Antibody Fv design against a Rhodobacterales gene transfer agent protein

This site on a gene transfer agent protein from Rhodobacterales mixes hydrophobic helical surfaces with loops rich in amides and charges. A binder has to cover the nonpolar side chains while providing hydrogen bonds for any polar groups it shuts away from water. All structures and binding effects described here were computed rather than measured, and however plausible, they remain predictions.

Target sequence: MISSVSVTVGKKTHKLKCSTLAMADLEEARGENFDVILNQLIVGNQGVKAIIAAWAALLNDGKGVPTEDAAAVLDDLGGYAVAAPYLAQALNKAFPMLQLKTDADDGEDESAEGGDDEGNEVPPVE

Starting Fv: VH: EVQLVQSGAEVKKPGSSVKVSCKASGGTSKTYYDSWVRQAPGQGLEWMGGILTIFGMPNYAQKFQGRVTITADESTSTAYMELSSLRSEDTAVYYCARRRTLGFTGYIWGQGTLVTVSS VL: NFMLTQPHSVSESPGKTVTISCTRSSGDSSGVFRYWYQQRPGSAPTTVIYRDTERASGVPDRFSGSIDSSSNSASLTISGLKTEDEADYYCQSGDGSTNVEVFGGGTKLTVL

The two are predicted to dock like this:
């Protein structure tokens, strides 16, 4: 089951989900298989239009919104640098193996794997 | 602190292949974008290709398509770049470089591996 | 396909300010990130700027990055120049449709 990411701007809460519908909508809009689209997003060489399109597909709990509305949400958040961690969170929930960085800070990873800073993500039981 | 440690310098004959390794210290299983960049003597940086460490799907510069193979072994935190059909023009320092995805960070760079191609 | 054009060399005196330009040859660069690397002789490159304006860890605040979308360019500005800043500087960007990384030709900074 793919979980949502809640994004609160002021008093409004938006839901992001990389749903099956969102994936299909992106494939149709881009004319590409979703694995190619995902690879391009993750590599991070995409322009603003592609980022707005990704948000438009994932907003409304993965049901999508018009691109103008997605752009407005990004503006309310404070732009791409503030928005990117939420996109990473949504992608991680759909594809847990990715383990994308989900904060904007440039912090170092701990080199020791045991016991003090390890992620606590529980995969879905199927 | 993550460091990238590359395999040692190599001397190769034309027509042969070279495979350079790049091991990340720290052992994290997070997704990275690993690039290979070379620098011929007195020249600038030339991107050869990159790979997302989880997907195993590489991206190659057109100039090297068909001669370069980039792979990643997540279990050992090691990336590899193999360049075939070597020519003297391939004499260069070969760097591996690693960054986070989505543009969160810039690249950290390995120490470089000198590959000399001579008869 | 695009190219990133940098001046071949720049020079300036200690304590002064220098700006290194990086111009993209084609395409809309709005929202496409620029990166800057420093390479001292005999050393591997190190990141100075990522995501257009963000300094990498340990980089002094006298280094700054900026974008000028009207000229399709990025700039690296170094104020309060020190002799240790003498190095080659590369800009880098990418092509999101092909996932190709593109480096500029490099700029040799001399501090005299």
């Amino acid at each position: 089951m793919i979980s949502s990411v809640s994004v609160t701007v002021g008093k409004k809460t938006h839901k992001l989900k990389c749903s099956t519908l969102a994936m299909a909508d992106l494939e149709e809009a881009r004319g590409e298989n979703f694995d190619v689209i995902l690879n391009q997003l993750i590599v991070g060489n995409q322009g603003v239009k592609a980022i707005i399109a990704a948000w438009a597909a994932l907003l409304n709990d993965g049901k999508g919104v018009p691109t103008e509305d997605a752009a407005a949400v990004l503006d309310d958040l404070g732009g791409y640098a503030v928005a990117a961690p939420y996109l990473a969170q949504a992608l991680n929930k759909a594809f847990p193996m990715l383990q994308l960085k989900t904060d904007a800070d440039d912090g170092e990873d701990e080199s020791a794997e045991g016991g003090d800073d390890e992620g606590n993500e529980v995969p879905p039981v199927e | 602190e993550v460091q990238l440690v590359q395999s040692g310098a190599e001397v190769k004959k034309p027509g042969s292949s070279v495979k350079v390794s790049c091991k990340a210290s720290g052992g994290t299983s997070k997704t990275y974008y690993d690039s290979w960049v070379r620098q011929a003597p007195g020249q600038g940086l030339e991107w050869m290709g990159g790979i997302l460490t989880i997907f195993g799907m590489p991206n190659y510069a057109q100039k090297f398509q068909g001669r370069v193979t980039i792979t990643a072994d997540e279990s050992t935190s090691t990336a590899y770049m193999e360049l075939s059909s070597l020519r003297s023009e391939d004499t260069a320092v070969y760097y591996c470089a690693r960054r986070r995805t989505l543009g969160f960070t810039g690249y950290i760079w390995g120490q470089g591996t000198l590959v000399t191609v001579s008869s | 396909n695009f190219m990133l054009t940098q001046p071949h060399s720049v020079s300036e005196s200690p304590g002064k300010t220098v700006t290194i330009s990086c111009t993209r040859s084609s395409g809309d660069s709005s929202g496409v990130f620029r990166y800057w690397y420093q390479q001292r002789p005999g050393s591997a490159p190190t990141t100075v700027i990522y995501r257009d304006t963000e300094r990498a860890s340990g980089v002094p605040d006298r280094f700054s990055g900026s974008i000028d979308s009207s000229s399709n360019s990025a700039s690296l500005t170094i104020s309060g120049l020190k002799t240790e800043d003498e190095a080659d500087y590369y800009c880098q960007s990418g092509d999101g449709s092909t996932n190709v990384e593109v480096f500029g030709g490099g700029t040799k900074l001399t501090v005299l």

Binder residues are marked HC (heavy chain) or LC (light chain), and unmarked residues belong to the target. Numbering runs sequentially along each chain, without an antibody scheme. In the starting model, the HC loops lay across target Ile42 and Val43 and reached Leu98 and Leu100, while CDR-L3 formed hydrogen bonds between Asn39 and Gln46 along the target chain. Each step made its swaps on the current lead, initially this Fv, and was compared with it.

Step 1. HC Leu52 to Ile, in CDR-H2, scored level with the current lead and was not kept. Both isomers rested against target Asn39, Ile42 and Val43, although nearby HC Phe55 lost its contact with Asn39. This patch appeared to accept an aliphatic side chain with either branching pattern.

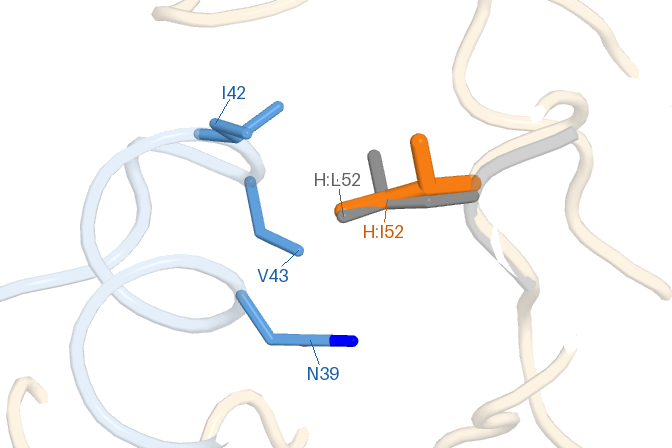
HC Leu52 to Ile, with the old binder laid onto the new pose, the old side chain gray, the new one orange, and target Asn39, Ile42 and Val43 blue. These views use one predicted model apiece and draw its polar contacts as dashes; the discussion ignores those that don't recur across predictions.

Step 2. HC Arg99 to Gly together with HC Leu102 to Phe, both in CDR-H3, gave a far poorer predicted binder and was discarded. The arginine had donated a hydrogen bond to the backbone of target Val43. The leucine had lain against Ile42 and Ala88, with its own backbone bonded to Ile42 and Tyr80. The variant could not be placed reliably, and this step alone could not divide the blame.

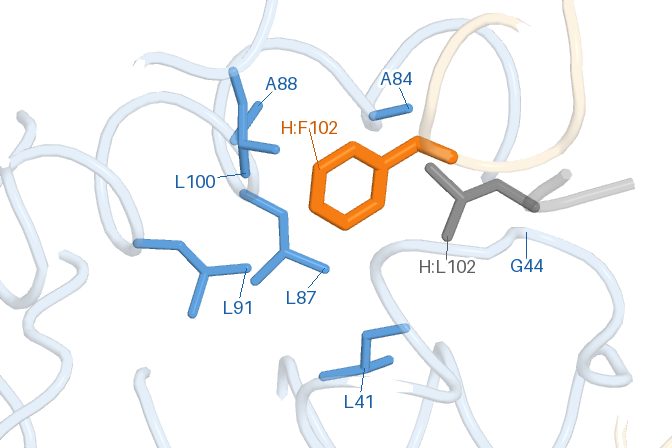
HC Leu102 to Phe, with target Leu41, Ala84, Leu87, Ala88, Leu91 and Leu100.

Step 3. With HC Met57 to His and LC Val32 to Tyr, the design was inferior by the score, so both were dropped. The CDR-H2 methionine had touched target Asn39, whereas histidine found no lasting partner. In CDR-L1, tyrosine only grazed Asn45, Gln46 and Gly47, as valine had. The binder shifted, gaining LC contacts with Gly47 and Ala81 but separating HC Phe55 from Asn39 and Ile42. Either swap could have been responsible.

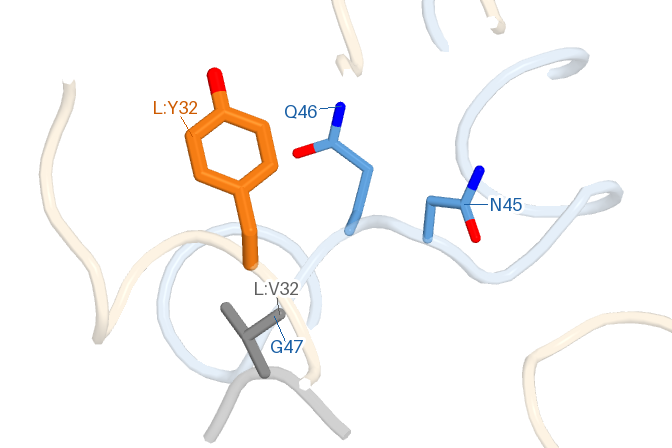
LC Val32 to Tyr, with target Asn45, Gln46 and Gly47.

Step 4. HC Thr101 to Leu, in CDR-H3, was predicted to be harmless but no improvement, and the current lead stood. Leucine met target Ile42 and Leu100 just as threonine had, suggesting that the hydroxyl was dispensable. The pose moved and traded contacts: LC Ser30 gained a backbone hydrogen bond with Val48, for example, while HC Phe55 lost Asn39 and Ile42.

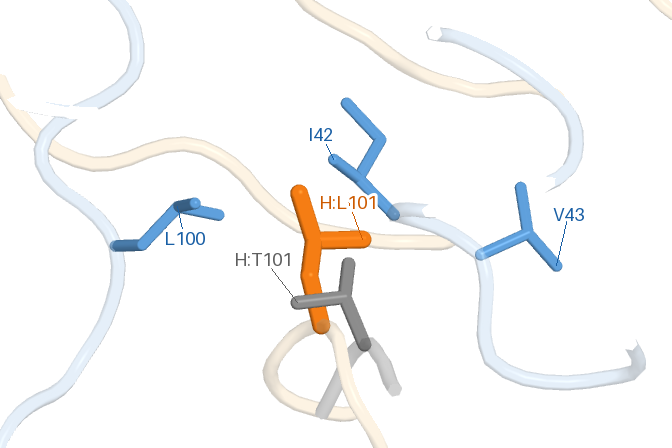
HC Thr101 to Leu, with target Ile42, Val43 and Leu100.

Step 5. HC Leu102 to Ala scored below the current lead and was set aside. Alanine kept the backbone hydrogen bond with target Ile42 and added one with Val43, but gave up the leucine's nonpolar contact with Ile42 and Ala88. New bonds elsewhere, to Gln99 and Val48, apparently could not compensate for leaving that hydrophobic surface less covered.

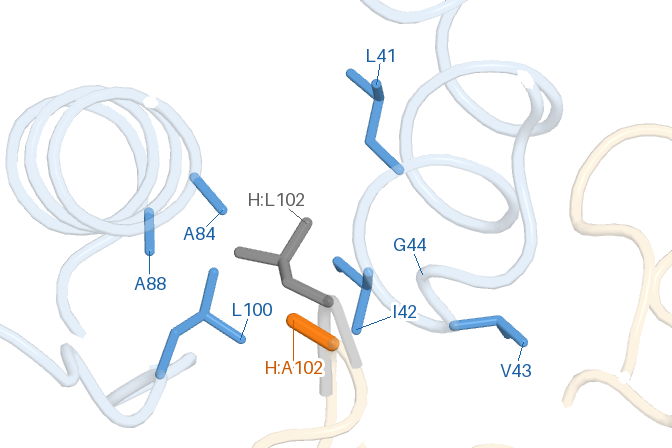
HC Leu102 to Ala, with target Leu41, Ile42, Val43 and Ala88.

Step 6. Combining HC Arg99 to Leu with LC Asn99 to Arg made the design much less likely to bind, by the model, and neither was retained. Leucine could not reproduce the arginine's hydrogen bond to target Val43. The CDR-L3 asparagine, which had bonded to Asn39 and touched Gln40 and Val43, gave way to a long, charged side chain. No trustworthy complex emerged to help separate these effects.

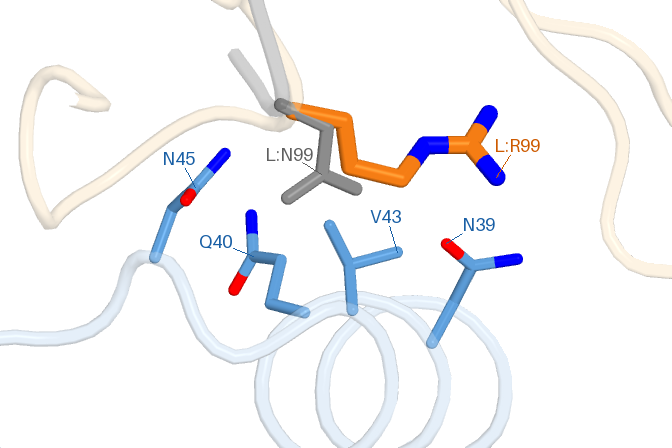
LC Asn99 to Arg, with the variant laid onto the earlier design's pose beside target Asn39, Gln40, Val43 and Asn45.

Step 7. HC Arg99 to Phe plus HC Leu102 to Trp was far inferior by the score and was rejected. The pair removed the hydrogen bond donor facing target Val43 and put a bulky indole where leucine had met Ile42 and Ala88. Lost bonding and crowding were both possible causes, but the predicted arrangement was too uncertain to show either.

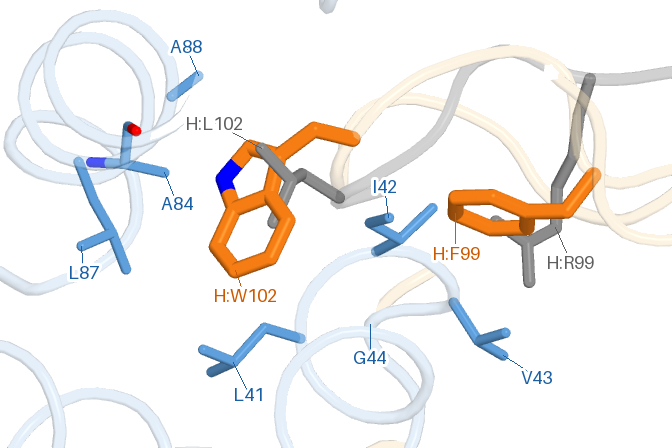
HC Leu102 to Trp and HC Arg99 to Phe, with target Leu41 through Gly44, Ala84, Leu87 and Ala88.

Step 8. HC Arg99 to Tyr, on its own, was predicted to be severely harmful, and arginine stayed. The model again settled on no dependable binding mode. Every variant lacking this arginine had fared similarly, and here its replacement alone sufficed. Target Val43 lies at the end of a helix, where exposed backbone carbonyls welcome a positively charged donor, so the arginine's bond there plausibly anchored CDR-H3.

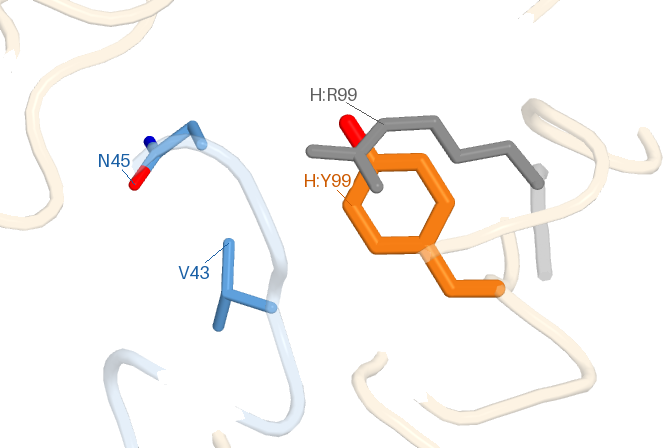
HC Arg99 to Tyr, with target Val43 and Asn45.

Step 9. HC Thr101 to Phe scored far below the current lead and was abandoned. Threonine had fitted against target Ile42 and Leu100, but the variant had no convincing placement. Since leucine had been tolerated here, the likely difficulty was the size and rigidity of the ring rather than its hydrophobicity.

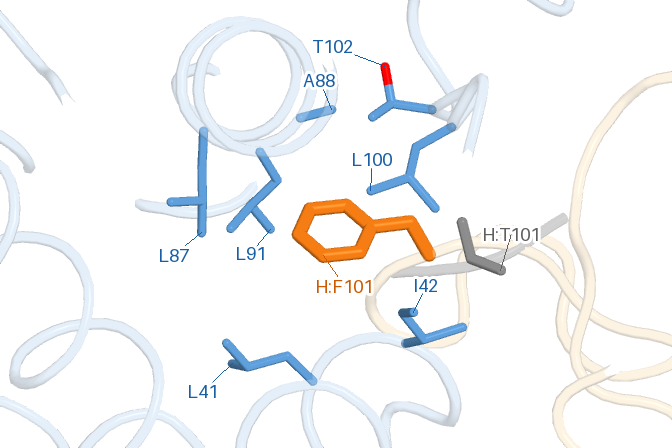
HC Thr101 to Phe, with target Leu41, Ile42, Leu91 and Leu100.

Step 10. LC Tyr50 to Glu, a framework swap, produced a better predicted binder, which became the current lead. Neither residue held a persistent contact with the target. Elsewhere, HC Phe55 lost contact with Leu38 and Ile42, and LC Asn99 with Gln40. These changes did not explain the improvement.

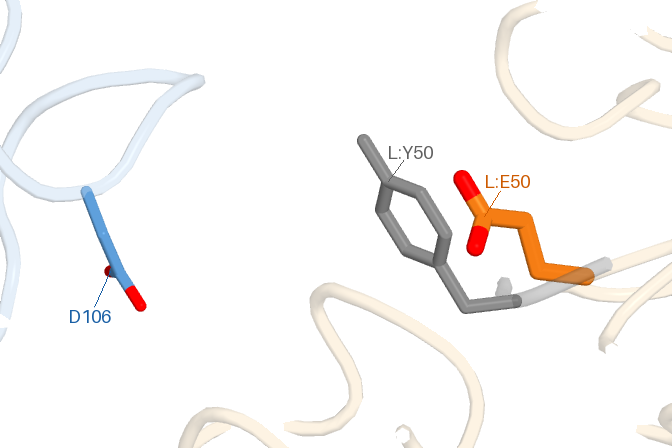
LC Tyr50 to Glu, with target Asp106.

Step 11. After HC Thr31 to Asn, in CDR-H1, the design was less likely to bind, by the model, and threonine was kept. Both side chains bonded to the backbone of target Leu98 and touched Leu100. The pose shifted, however, parting HC Leu52 from Asn39 and HC Thr101 from Leu100 while adding other contacts. The compact, branched threonine may have supported a better overall fit.

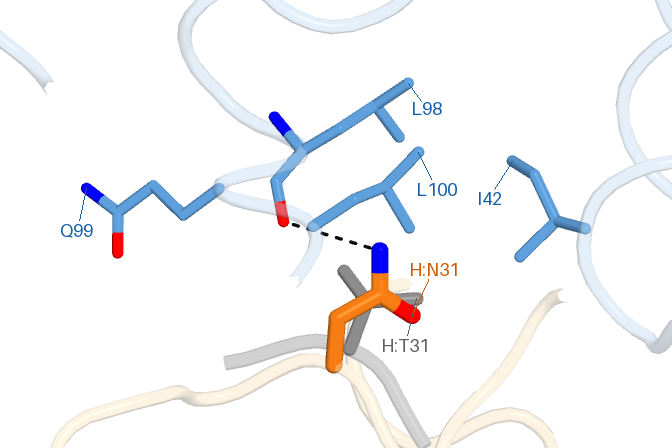
HC Thr31 to Asn, with target Ile42, Leu98, Gln99 and Leu100.

Step 12. HC Leu102 to Phe, this time alone, was inferior by the score and was not carried forward. In the current lead, leucine sat against target Leu41 and Ala88. The ring kept these partners and also reached Ile42, Leu91 and Leu100, with the backbone bond to Ile42 intact, but the binder moved. Wider contact thus brought no predicted benefit. Together with the alanine result, this suggested a pocket best suited to a medium-sized side chain.

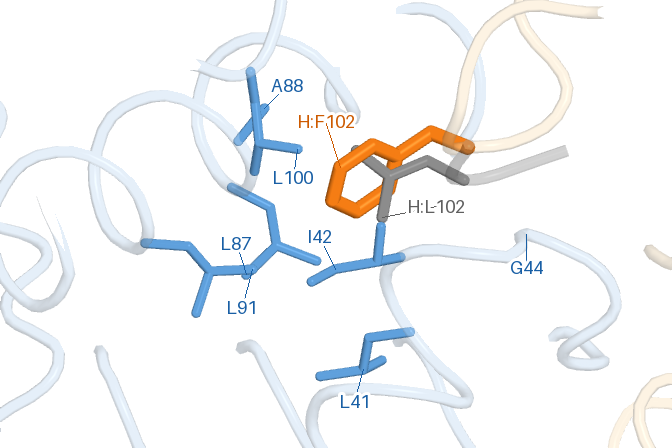
HC Leu102 to Phe, with target Leu41, Ile42, Ala88, Leu91 and Leu100.

Step 13. LC Gly94 to Ser, in CDR-L3, was predicted to be harmful, leaving the current lead unchanged. Glycine had only skimmed target Asn45, whereas serine pressed against it and hydrogen-bonded to its backbone. The pose also shifted, so accommodating a side chain here may have cost more than the new bond returned.

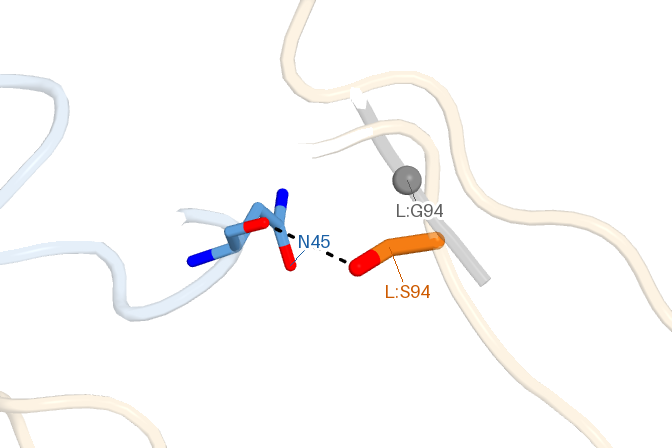
LC Gly94 to Ser, with target Asn45.

Step 14. LC Gly31 to Ala, in CDR-L1, left the design about as likely to bind, by the model, and was not adopted. Glycine had brushed target Gln46, Gly47, Val48 and Tyr80, and alanine brushed only Val48. In the shifted pose, HC Phe55 regained Leu38. This edge of the interface seemed to have room for a methyl group but little use for it.

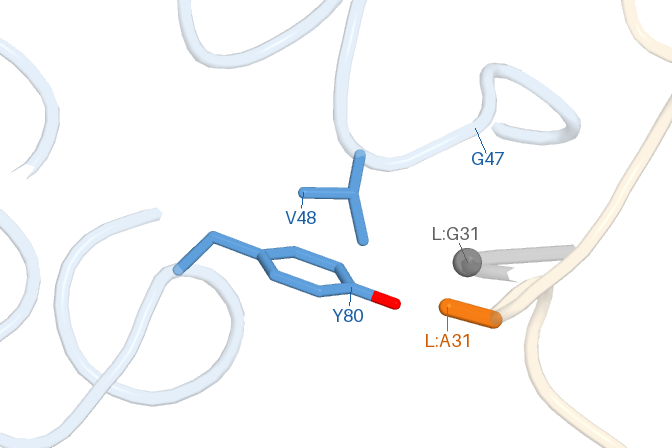
LC Gly31 to Ala, with target Gly47, Val48 and Tyr80.

Step 15. HC Phe55 to Leu, in CDR-H2, was superior by the score and joined LC Glu50 in the current lead. The ring's steady contact had by then narrowed to target Leu98, and leucine preserved it. A smaller aliphatic group apparently sufficed against this nonpolar partner, although the unchanged contact left the gain unexplained.

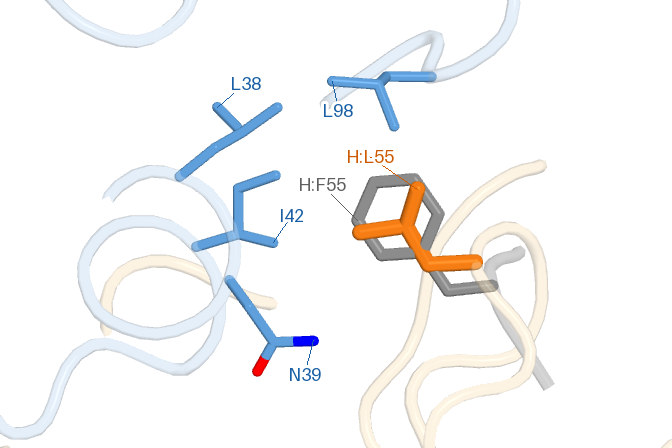
HC Phe55 to Leu, with target Leu38, Asn39, Ile42 and Leu98.

Step 16. HC Gly27 to Ser with LC Gly31 to Ser scored above the current lead, and both were kept. HC position 27, in CDR-H1, had no stable target contact before or after. LC Ser31 stayed in glancing contact with target Gln46, Gly47 and Val48, but no longer with Tyr80. That tyrosine instead gained a hydrogen bond with the HC Leu102 backbone and a contact with LC Arg51. Replacing flexible glycines may have steadied the loops, but neither swap could be credited separately.

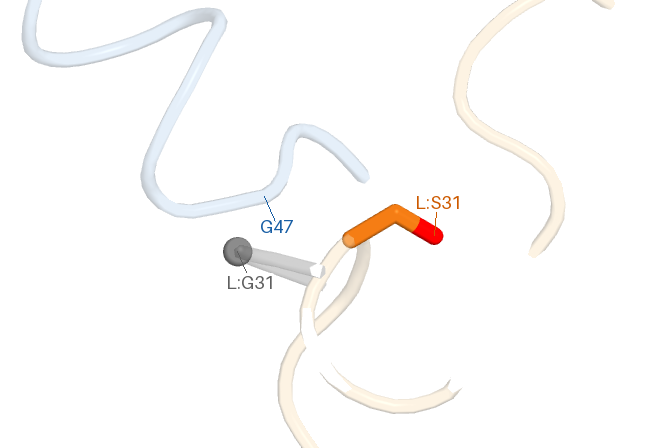
LC Gly31 to Ser, with the old binder laid onto the new pose near target Gly47.

The best design overall came from step 16 and carried HC Gly27 to Ser, HC Phe55 to Leu, LC Gly31 to Ser and LC Tyr50 to Glu. It was a far better predicted binder than the starting Fv, and its interface was modelled with confidence.

Final Fv: VH: EVQLVQSGAEVKKPGSSVKVSCKASGSTSKTYYDSWVRQAPGQGLEWMGGILTILGMPNYAQKFQGRVTITADESTSTAYMELSSLRSEDTAVYYCARRRTLGFTGYIWGQGTLVTVSS VL: NFMLTQPHSVSESPGKTVTISCTRSSGDSSSVFRYWYQQRPGSAPTTVIERDTERASGVPDRFSGSIDSSSNSASLTISGLKTEDEADYYCQSGDGSTNVEVFGGGTKLTVL

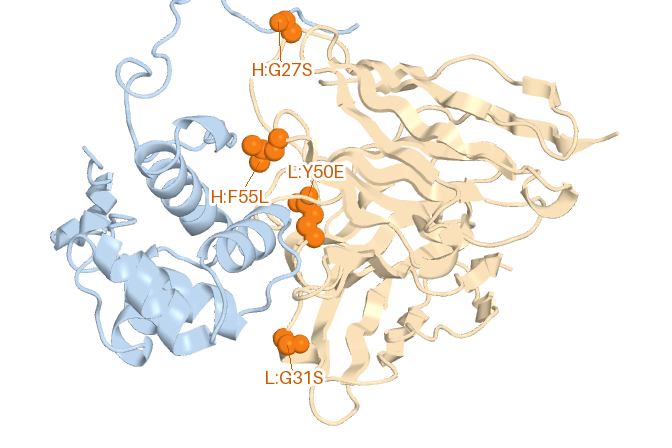
The whole final complex, with the target pale blue, the binder pale orange and the side chains that differ from the start as orange spheres.

The predictions favored a binder centered on the helix end at target Ile42 and Val43, held by CDR-H3. They called for arginine at HC 99 to bond with the Val43 backbone, threonine or leucine at HC 101 against Ile42 and Leu100, and leucine at HC 102 against Leu41 and Ala88. Around this core, they favored leucine or isoleucine at HC 52, leucine at HC 55 beside Leu98, and threonine at HC 31 to bond with the Leu98 backbone.

In the final model, the aromatic HC Phe104 and LC Phe33 covered the helix around target Tyr80 to Pro85. LC Gly96, LC Ser97, LC Asn99 and LC Glu101 supplied hydrogen bonds to Asn39, Gln40, Asn45 and Gln46, while HC Lys30 and HC Arg100 formed salt bridges with Glu113 and Asp103, respectively. None of these positions was varied alone, so their requirements were less certain.

The predicted gains came from the periphery, including glutamate at LC 50 and the paired serines at HC 27 and LC 31. The changes to avoid, by the model, were replacing HC Arg99, putting an aromatic ring at HC 101 or HC 102, trimming HC Leu102 to alanine, and introducing asparagine at HC 31 or serine at LC 94, even where the new side chain added contacts.